User: The target is an archaeal VapC9 PIN-like domain-containing protein, and the binder is an 89-residue minibinder.

Target: MNVVLDANALMMPFEYRLNLDLEIKRVLGNVNILVPSCILGELERLSRKRWEAKAALQLAKKYEMIEVEKLGDNGVLEAAKKLNAYVVTNDRAFARILKKEGIKVISMKQNHLVIEND

Starting design: QKRSRYSLILEEDGTVVFKFGDGGKLYLRARSFDKLAEKLKDLLEKNGISSTFFKKDGSEYFVFEIDEEDDEELIDEILEIFIEFYDAQ

The predicted pose of the binder on its target:
Amino acid sequence: MNVVLDANALMMPFEYRLNLDLEIKRVLGNVNILVPSCILGELERLSRKRWEAKAALQLAKKYEMIEVEKLGDNGVLEAAKKLNAYVVTNDRAFARILKKEGIKVISMKQNHLVIEND
Amino acid sequence: QKRSRYSLILEEDGTVVFKFGDGGKLYLRARSFDKLAEKLKDLLEKNGISSTFFKKDGSEYFVFEIDEEDDEELIDEILEIFIEFYDAQ
């Protein structure tokens, strides 16, 4: 079972009192956590202005990367389809798109991760 | 010459926070504030940067100043130390 992180998910541990690995394990058990290549690029650009993105980029190094051709939300969607993966995101518009594509979504509620209903 | 003040803080409830010069903050999931601060102090000393430790109102503070524009590599090393001490248990 695989989980894909977007940029906001990688910034969660630094913006909130939340341990990303422990919360993923709590909701899904043992899974592979992956970061799409487009998200590393996004974090690199954000890191020039935001400390949370600088920290997230360093955190991302502990996870496996999946190379994708598309950028942004489309790159995350590409990765999730390739891996048959859950996606962790707090972007409501993107979560709606993911659900329409049959991809399961995990979001943060009150400093805890939850699996969203369709 | 613009120097920013940075603070590593152990709050009363055990939360470790890093504050930086523009008023923002990062929550850090660190196993030990003391070991993190000591590692950071060693890095800063190698770069000729002094630091101050003090306790106030139930919290502990480790404070230093750096010039962000001239010390980009040092900032990256600081962040690597934060992730090294990230408690993933």
């Amino acid at each position: 079972m695989n989980v894909v992180l977007d940029a906001n998910a990688l910034m969660m541990p630094f913006e909130y009192r939340l341990n990303l690995d422990l919360e993923i394990k709590r909701v899904l058990g043992n899974v592979n956590i992956l970061v799409p290549s487009c998200i590393l690029g996004e974090l690199e650009r954000l890191s020039r202005k935001r400390w949370e993105a600088k920290a997230a980029l360093q955190l991302a190094k502990k996870y496996e990367m999946i190379e994708v051709e598309k950028l942004g939300d489309n790159g995350v969607l590409e990765a999730a389809k390739k891996l048959n993966a859950y996606v962790v995101t707090n972007d409501r518009a993107f979560a709606r798109i993911l659900k329409k594509e049959g991809i399961k979504v995990i979001s943060m509620k009150q400093n805890h991760l939850v699996i969203e209903n369709d | 010459q613009k120097r920013s003040r940075y603070s590593l803080i152990l709050e009363e409830d055990g939360t470790v926070v890093f504050k930086f010069g523009d008023g923002g903050k990062l929550y850090l999931r660190a196993r030990s504030f003391d070991k993190l601060a000591e590692k950071l102090k060693d890095l800063l000393e190698k770069n000729g940067i002094s630091s101050t430790f003090f306790k106030k109102d139930g919290s502990e503070y480790f404070v230093f100043e750096i010039d962000e524009e001239d010390d980009e590599e040092l900032i990256d090393e600081i962040l690597e130390i934060f992730i090294e001490f990230y408690d993933a248990q």

How does the starting design sit?

Reply: All structures and binding outcomes here are computed, not measured. The binder meets the target with three strands, its second helix and nearby loops. Binder Y6, F18, F20, L26, I75 and L79 gather around target W51. Further along the helix, binder I83 rests against target F14, Q58 and L59, and Y86 follows in a loop near target N19. Binder Y27 lies along target F14 to R17, with a backbone hydrogen bond to F14, while binder D13 forms a salt bridge with target R17. This design is the running best until another beats it.

User: What does L79R do to the binder?

Reply: Predicted affinity is much lower. L79, on the second helix, lies against target W51, K54 and A55, and with arginine the model finds no reliable placement for the binder. A long, positive side chain probably fits poorly on this largely nonpolar patch, especially beside a lysine.

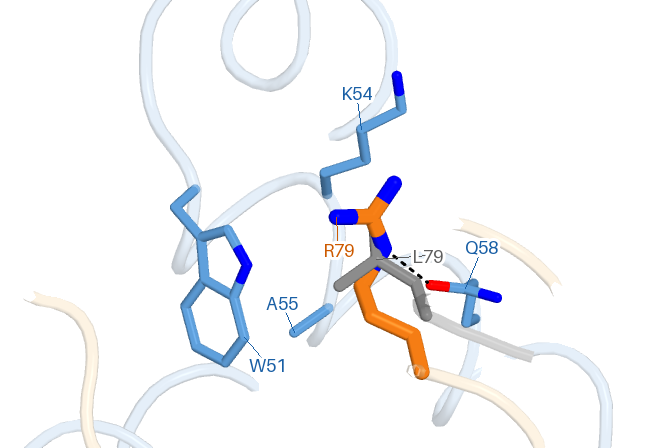
L79R near target W51, K54, A55 and Q58, with the old side chain gray, the new one orange and target residues blue. Here and below, any dashes link polar atoms that lie close in one sampled model; the description keeps to bonds found in a majority of the models.

User: How about E68P, on the same helix?

Reply: Predicted affinity is essentially unchanged. Glutamate and proline both only graze target W51, so there seems little to gain or lose. Elsewhere, binder D87 picks up a salt bridge with target K62 but also nears the like charge of target D21. The starting design remains the running best.

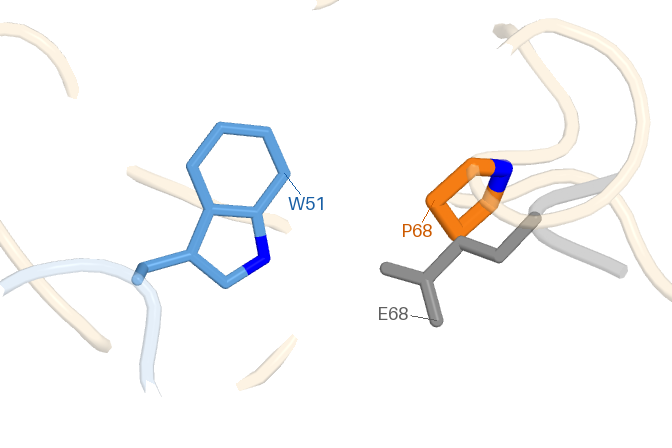
E68P beside target W51.

User: And I75D?

Reply: The design is less likely to bind, by the model. I75, also on the second helix, presses against target W51, and with aspartate the binding arrangement becomes uncertain. A short, charged group is presumably a poor substitute for hydrocarbon against an indole ring.

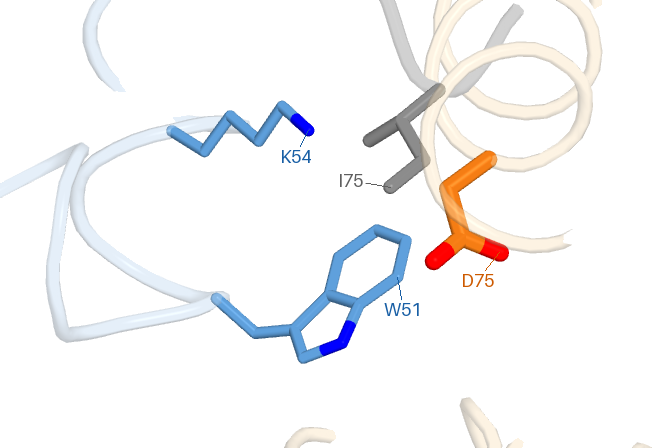
I75D with target W51 and K54.

User: What happens with Y86T?

Reply: Predicted affinity drops. Y86 touches target P13, N19 and L59, and hydrogen-bonds to N19 and the backbone of L20. Threonine leaves the model unsure where the binder sits. It keeps a hydroxyl, but probably lacks the reach to do the same work.

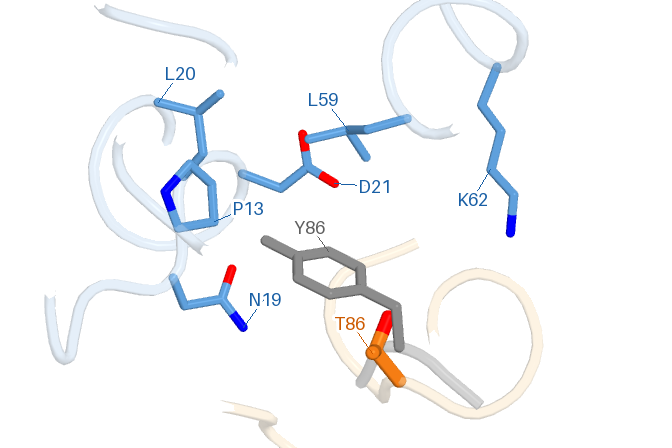
Y86T among target P13, N19, L20, D21, L59 and K62.

User: What about Y86A?

Reply: This design also has lower predicted affinity, and no dependable complex emerges. Alanine has neither tyrosine's ring nor its hydroxyl, so it likely leaves the space by target P13 and L59 unfilled.

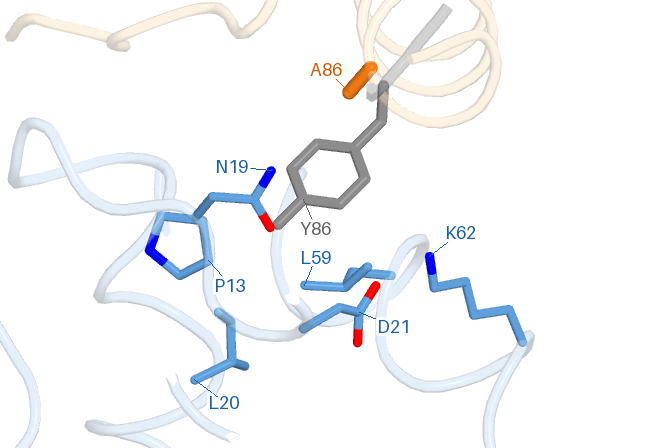
Y86A among target P13, N19, L20, D21, L59 and K62.

User: And Y86K?

Reply: By the model, binding is far less likely, again without a trustworthy placement. Lysine has length, but it replaces a flat ring with a flexible chain and brings positive charge near target L59 and K62. Together, these swaps suggest that the site prefers a large, neutral aromatic group.

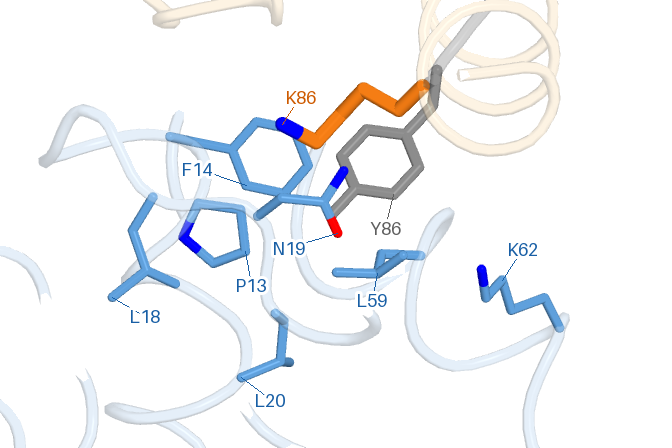
Y86K with target P13, F14, L18, N19, L20, L59 and K62.

User: What does Y6H do on the first strand?

Reply: Predicted affinity stays about level. Tyrosine leans on target W51, whereas histidine only brushes it. Binder Y86 and D87 lose hydrogen bonds to target N19, and D87 pairs with target K62 instead. The ring contact at position 6 appears dispensable.

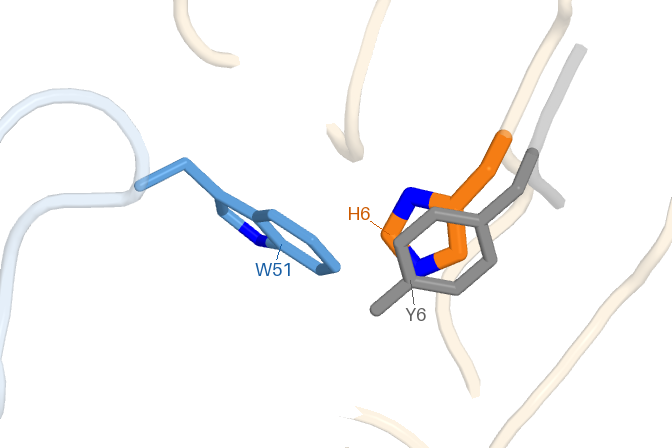
Y6H beside target W51.

User: How does A88E fare, in the binder's tail?

Reply: It is about as likely to bind, by the model. Alanine skims target N19, D21, L22 and K62, and glutamate makes no lasting contact. The neighbouring binder D87 again pairs with target K62, with no evident net benefit.

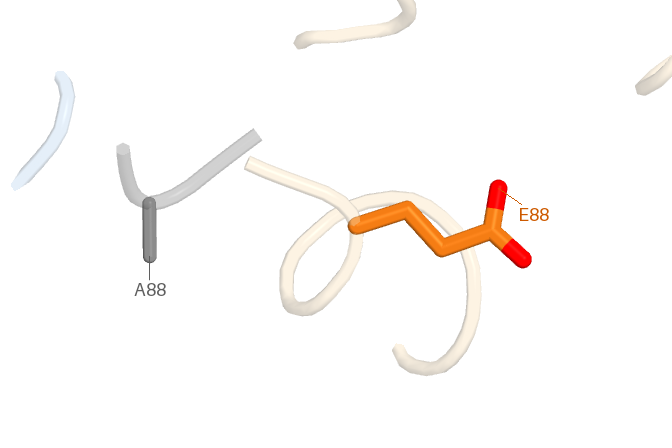
A88E, with the old binder laid onto the new pose and no target residue near enough to draw.

User: What about Y6V?

Reply: Predicted affinity hardly moves. Valine gives up the contact with target W51 altogether, which supports the reading that position 6 contributes little. Other contacts shift: binder I75 reaches target K54, and binder Y27 loses its backbone hydrogen bond to target F14.

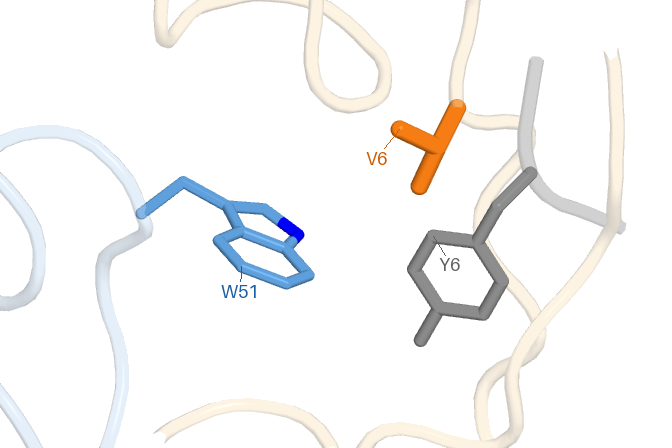
Y6V beside target W51.

User: And E68Q?

Reply: There is no real change in predicted affinity. Glutamine removes the charge, and the faint touch on target W51 disappears. As with proline, the position seems too peripheral to matter.

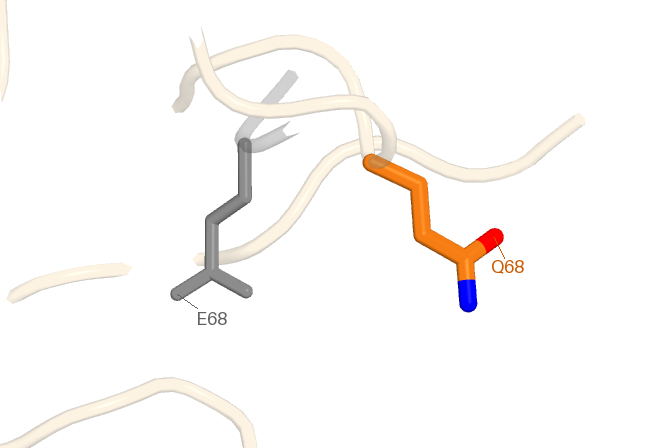
E68Q, with the old binder laid onto the new pose and no target residue within drawing range.

User: What comes of I83Y?

Reply: Predicted affinity falls sharply. I83 nestles among target F14, Q58 and L59, and with tyrosine the model cannot settle on a binding arrangement. The likely problem is fit: a long, rigid ring with a polar tip replaces a compact, branched side chain.

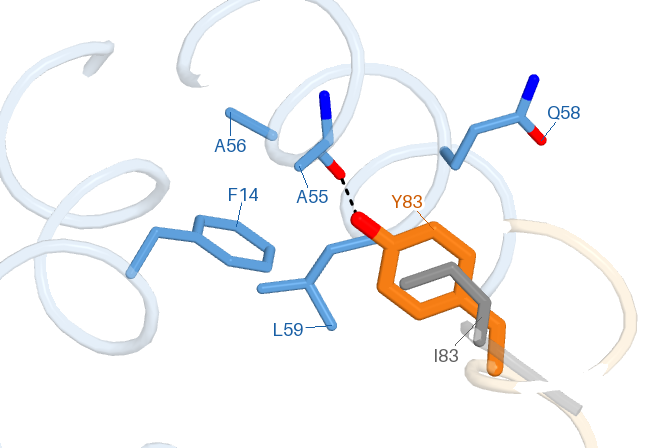
I83Y with target F14, A55, A56, Q58 and L59.

User: How about F18W, on the second strand?

Reply: The modelled likelihood of binding is much the same. Phenylalanine touches target W51, but the larger tryptophan holds no consistent contact with the target, so this interaction looks expendable. The running best is still the starting design.

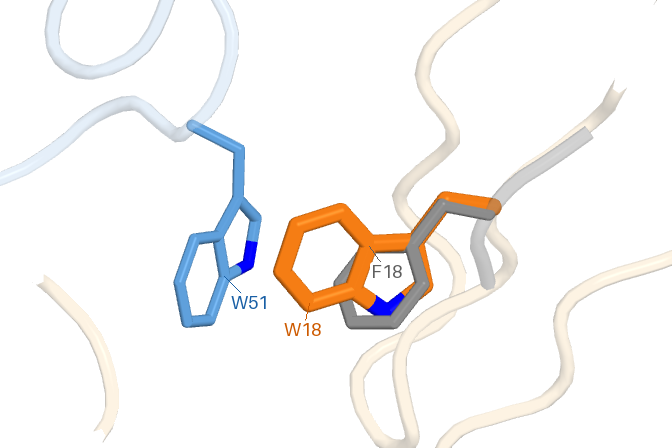
F18W beside target W51.

User: What does D71F do?

Reply: Predicted affinity is much higher, and this design becomes the running best. Aspartate, on the second helix, has no stable contact with the target, while phenylalanine settles against target W51. Covering the indole with another aromatic ring plausibly explains the gain. Binder Y6 and F18 lose their contacts with W51, and binder D76 gains a salt bridge with target K54.

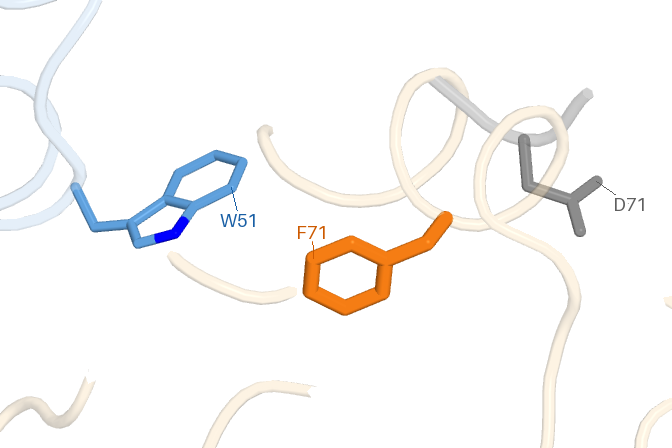
D71F beside target W51, with the old binder laid onto the new pose.

User: With D71F carried forward, what does L26F do?

Reply: The design is far less likely to bind, by the model. In the running best, L26 on the third strand touches target W51 and E52. Phenylalanine touches target F14, W51 and A55 instead, while binder Y27, I83 and Y86 each lose a contact, with target F14, Q58 and N19 respectively. The bigger ring may crowd the middle of the interface and unseat its neighbours.

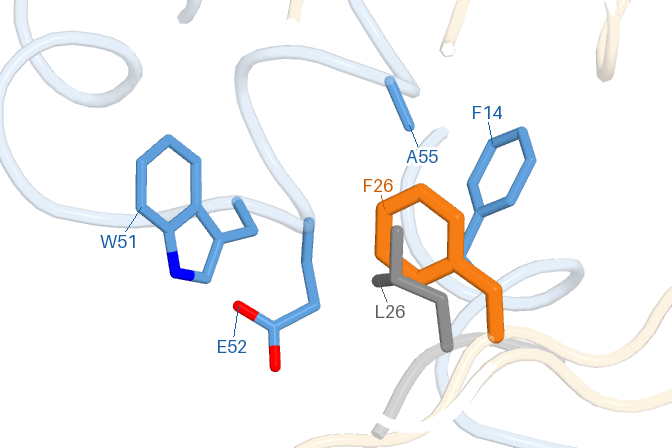
L26F among target F14, W51, E52 and A55.

User: What about Y86A in the D71F design?

Reply: Predicted affinity is lower than for the running best. Alanine loses tyrosine's contact with target L59 and its hydrogen bonds to target N19 and the L20 backbone. The added ring at position 71 apparently does not make Y86 redundant.

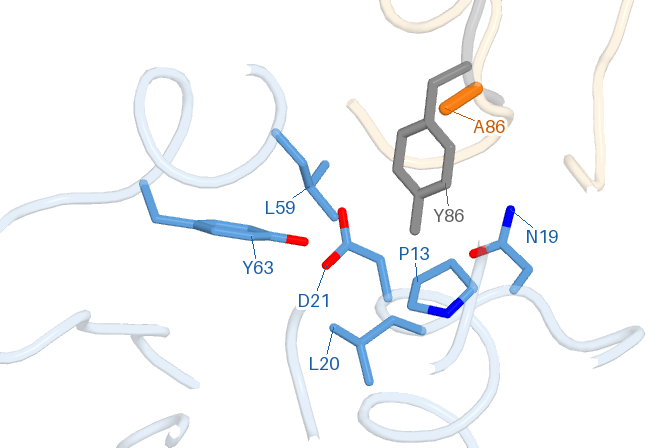
Y86A with target P13, N19, L20, D21, L59 and Y63.

User: And Y27Q, on the third strand?

Reply: Binding becomes less likely, by the model. Tyrosine lies across target F14, E15, Y16 and R17. Glutamine keeps the backbone hydrogen bond to F14 and adds one to the backbone of E15, but rests against E15 alone. The new bond probably cannot repay the loss of the ring's broad coverage.

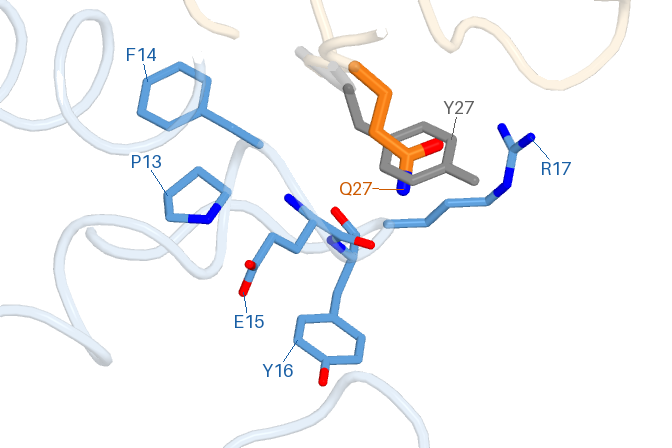
Y27Q along target P13, F14, E15, Y16 and R17.

User: What happens with R29M, in the loop after that strand?

Reply: Predicted affinity rises, so this design, with D71F+R29M, is now the running best. Arginine touches only target N19, whereas methionine also reaches target L18. That extra contact may help, as may removing a positive charge from the neighbourhood of target R17.

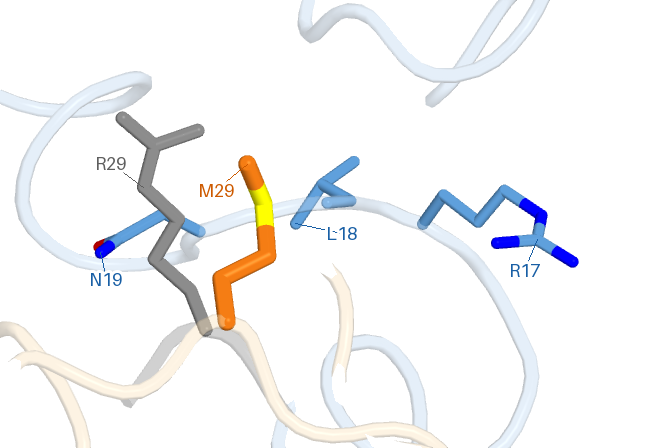
R29M with target R17, L18 and N19.

User: And M29N at that position?

Reply: The design is more likely to bind, by the model, and takes over as the running best. Asparagine no longer leans on target L18, but stays against N19 and hydrogen-bonds to the backbone of target P13 and L18. Both replacements for arginine are neutral, and the short amide seems better matched to this loop's exposed backbone. Elsewhere, binder I83 reaches target K62, while salt bridges from binder E11 to target R17 and binder D76 to target K54 disappear.

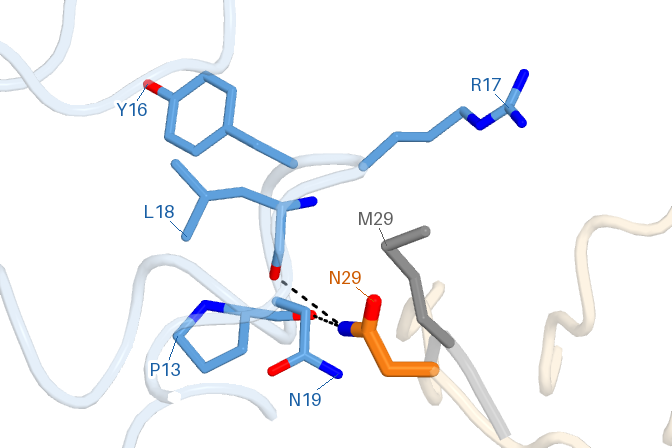
M29N with target P13, Y16, R17, L18 and N19.

User: What does L36F do on the first helix?

Reply: Predicted affinity is far lower, and the running best stays. Neither side chain has a persistent contact with the target, and the only contact lost is between binder I83 and target K62, which does not explain so large a drop. The ring might disturb the binder's own core.

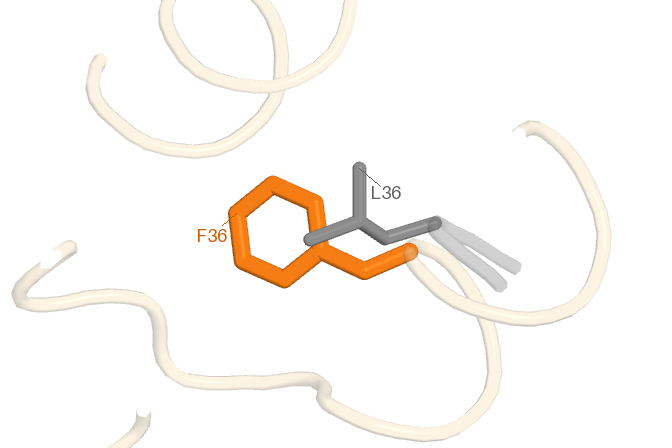
L36F, with no target residue close enough to draw.

User: Which design is best overall?

Reply: The one carrying R29N+D71F relative to the start. Its predicted affinity is much higher than the starting design's, and its interface is modelled with confidence.

Final design: QKRSRYSLILEEDGTVVFKFGDGGKLYLNARSFDKLAEKLKDLLEKNGISSTFFKKDGSEYFVFEIDEEDFEELIDEILEIFIEFYDAQ

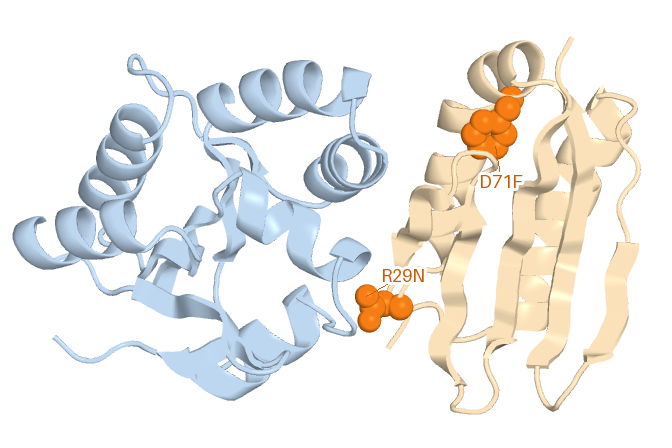
The final complex, with the target pale blue, the binder pale orange and side chains that differ from the start as orange spheres.

User: What does this target want from a binder?

Reply: The predictions favor nonpolar cover for target W51 and the helix face beyond it: an aromatic ring at binder position 71, and aliphatic side chains at 26, 75, 79 and 83. Along the target's stretch from P13 to L20, they favor rings combined with backbone hydrogen bonds. Binder Y27 spreads over target F14 to R17, a small neutral amide at 29 bonds to the backbone of target P13 and L18, and binder Y86 supplies both a ring against target L59 and hydrogen bonds to target N19 and L20.

The swaps tried at binder positions 6, 18, 68 and 88 make little predicted difference. The predictions argue against aspartate at 75, arginine at 79, bulky rings at 26 or 83, and giving up the tyrosine at 27 or 86. They also disfavor enlarging L36 to phenylalanine, even though it lies outside the interface.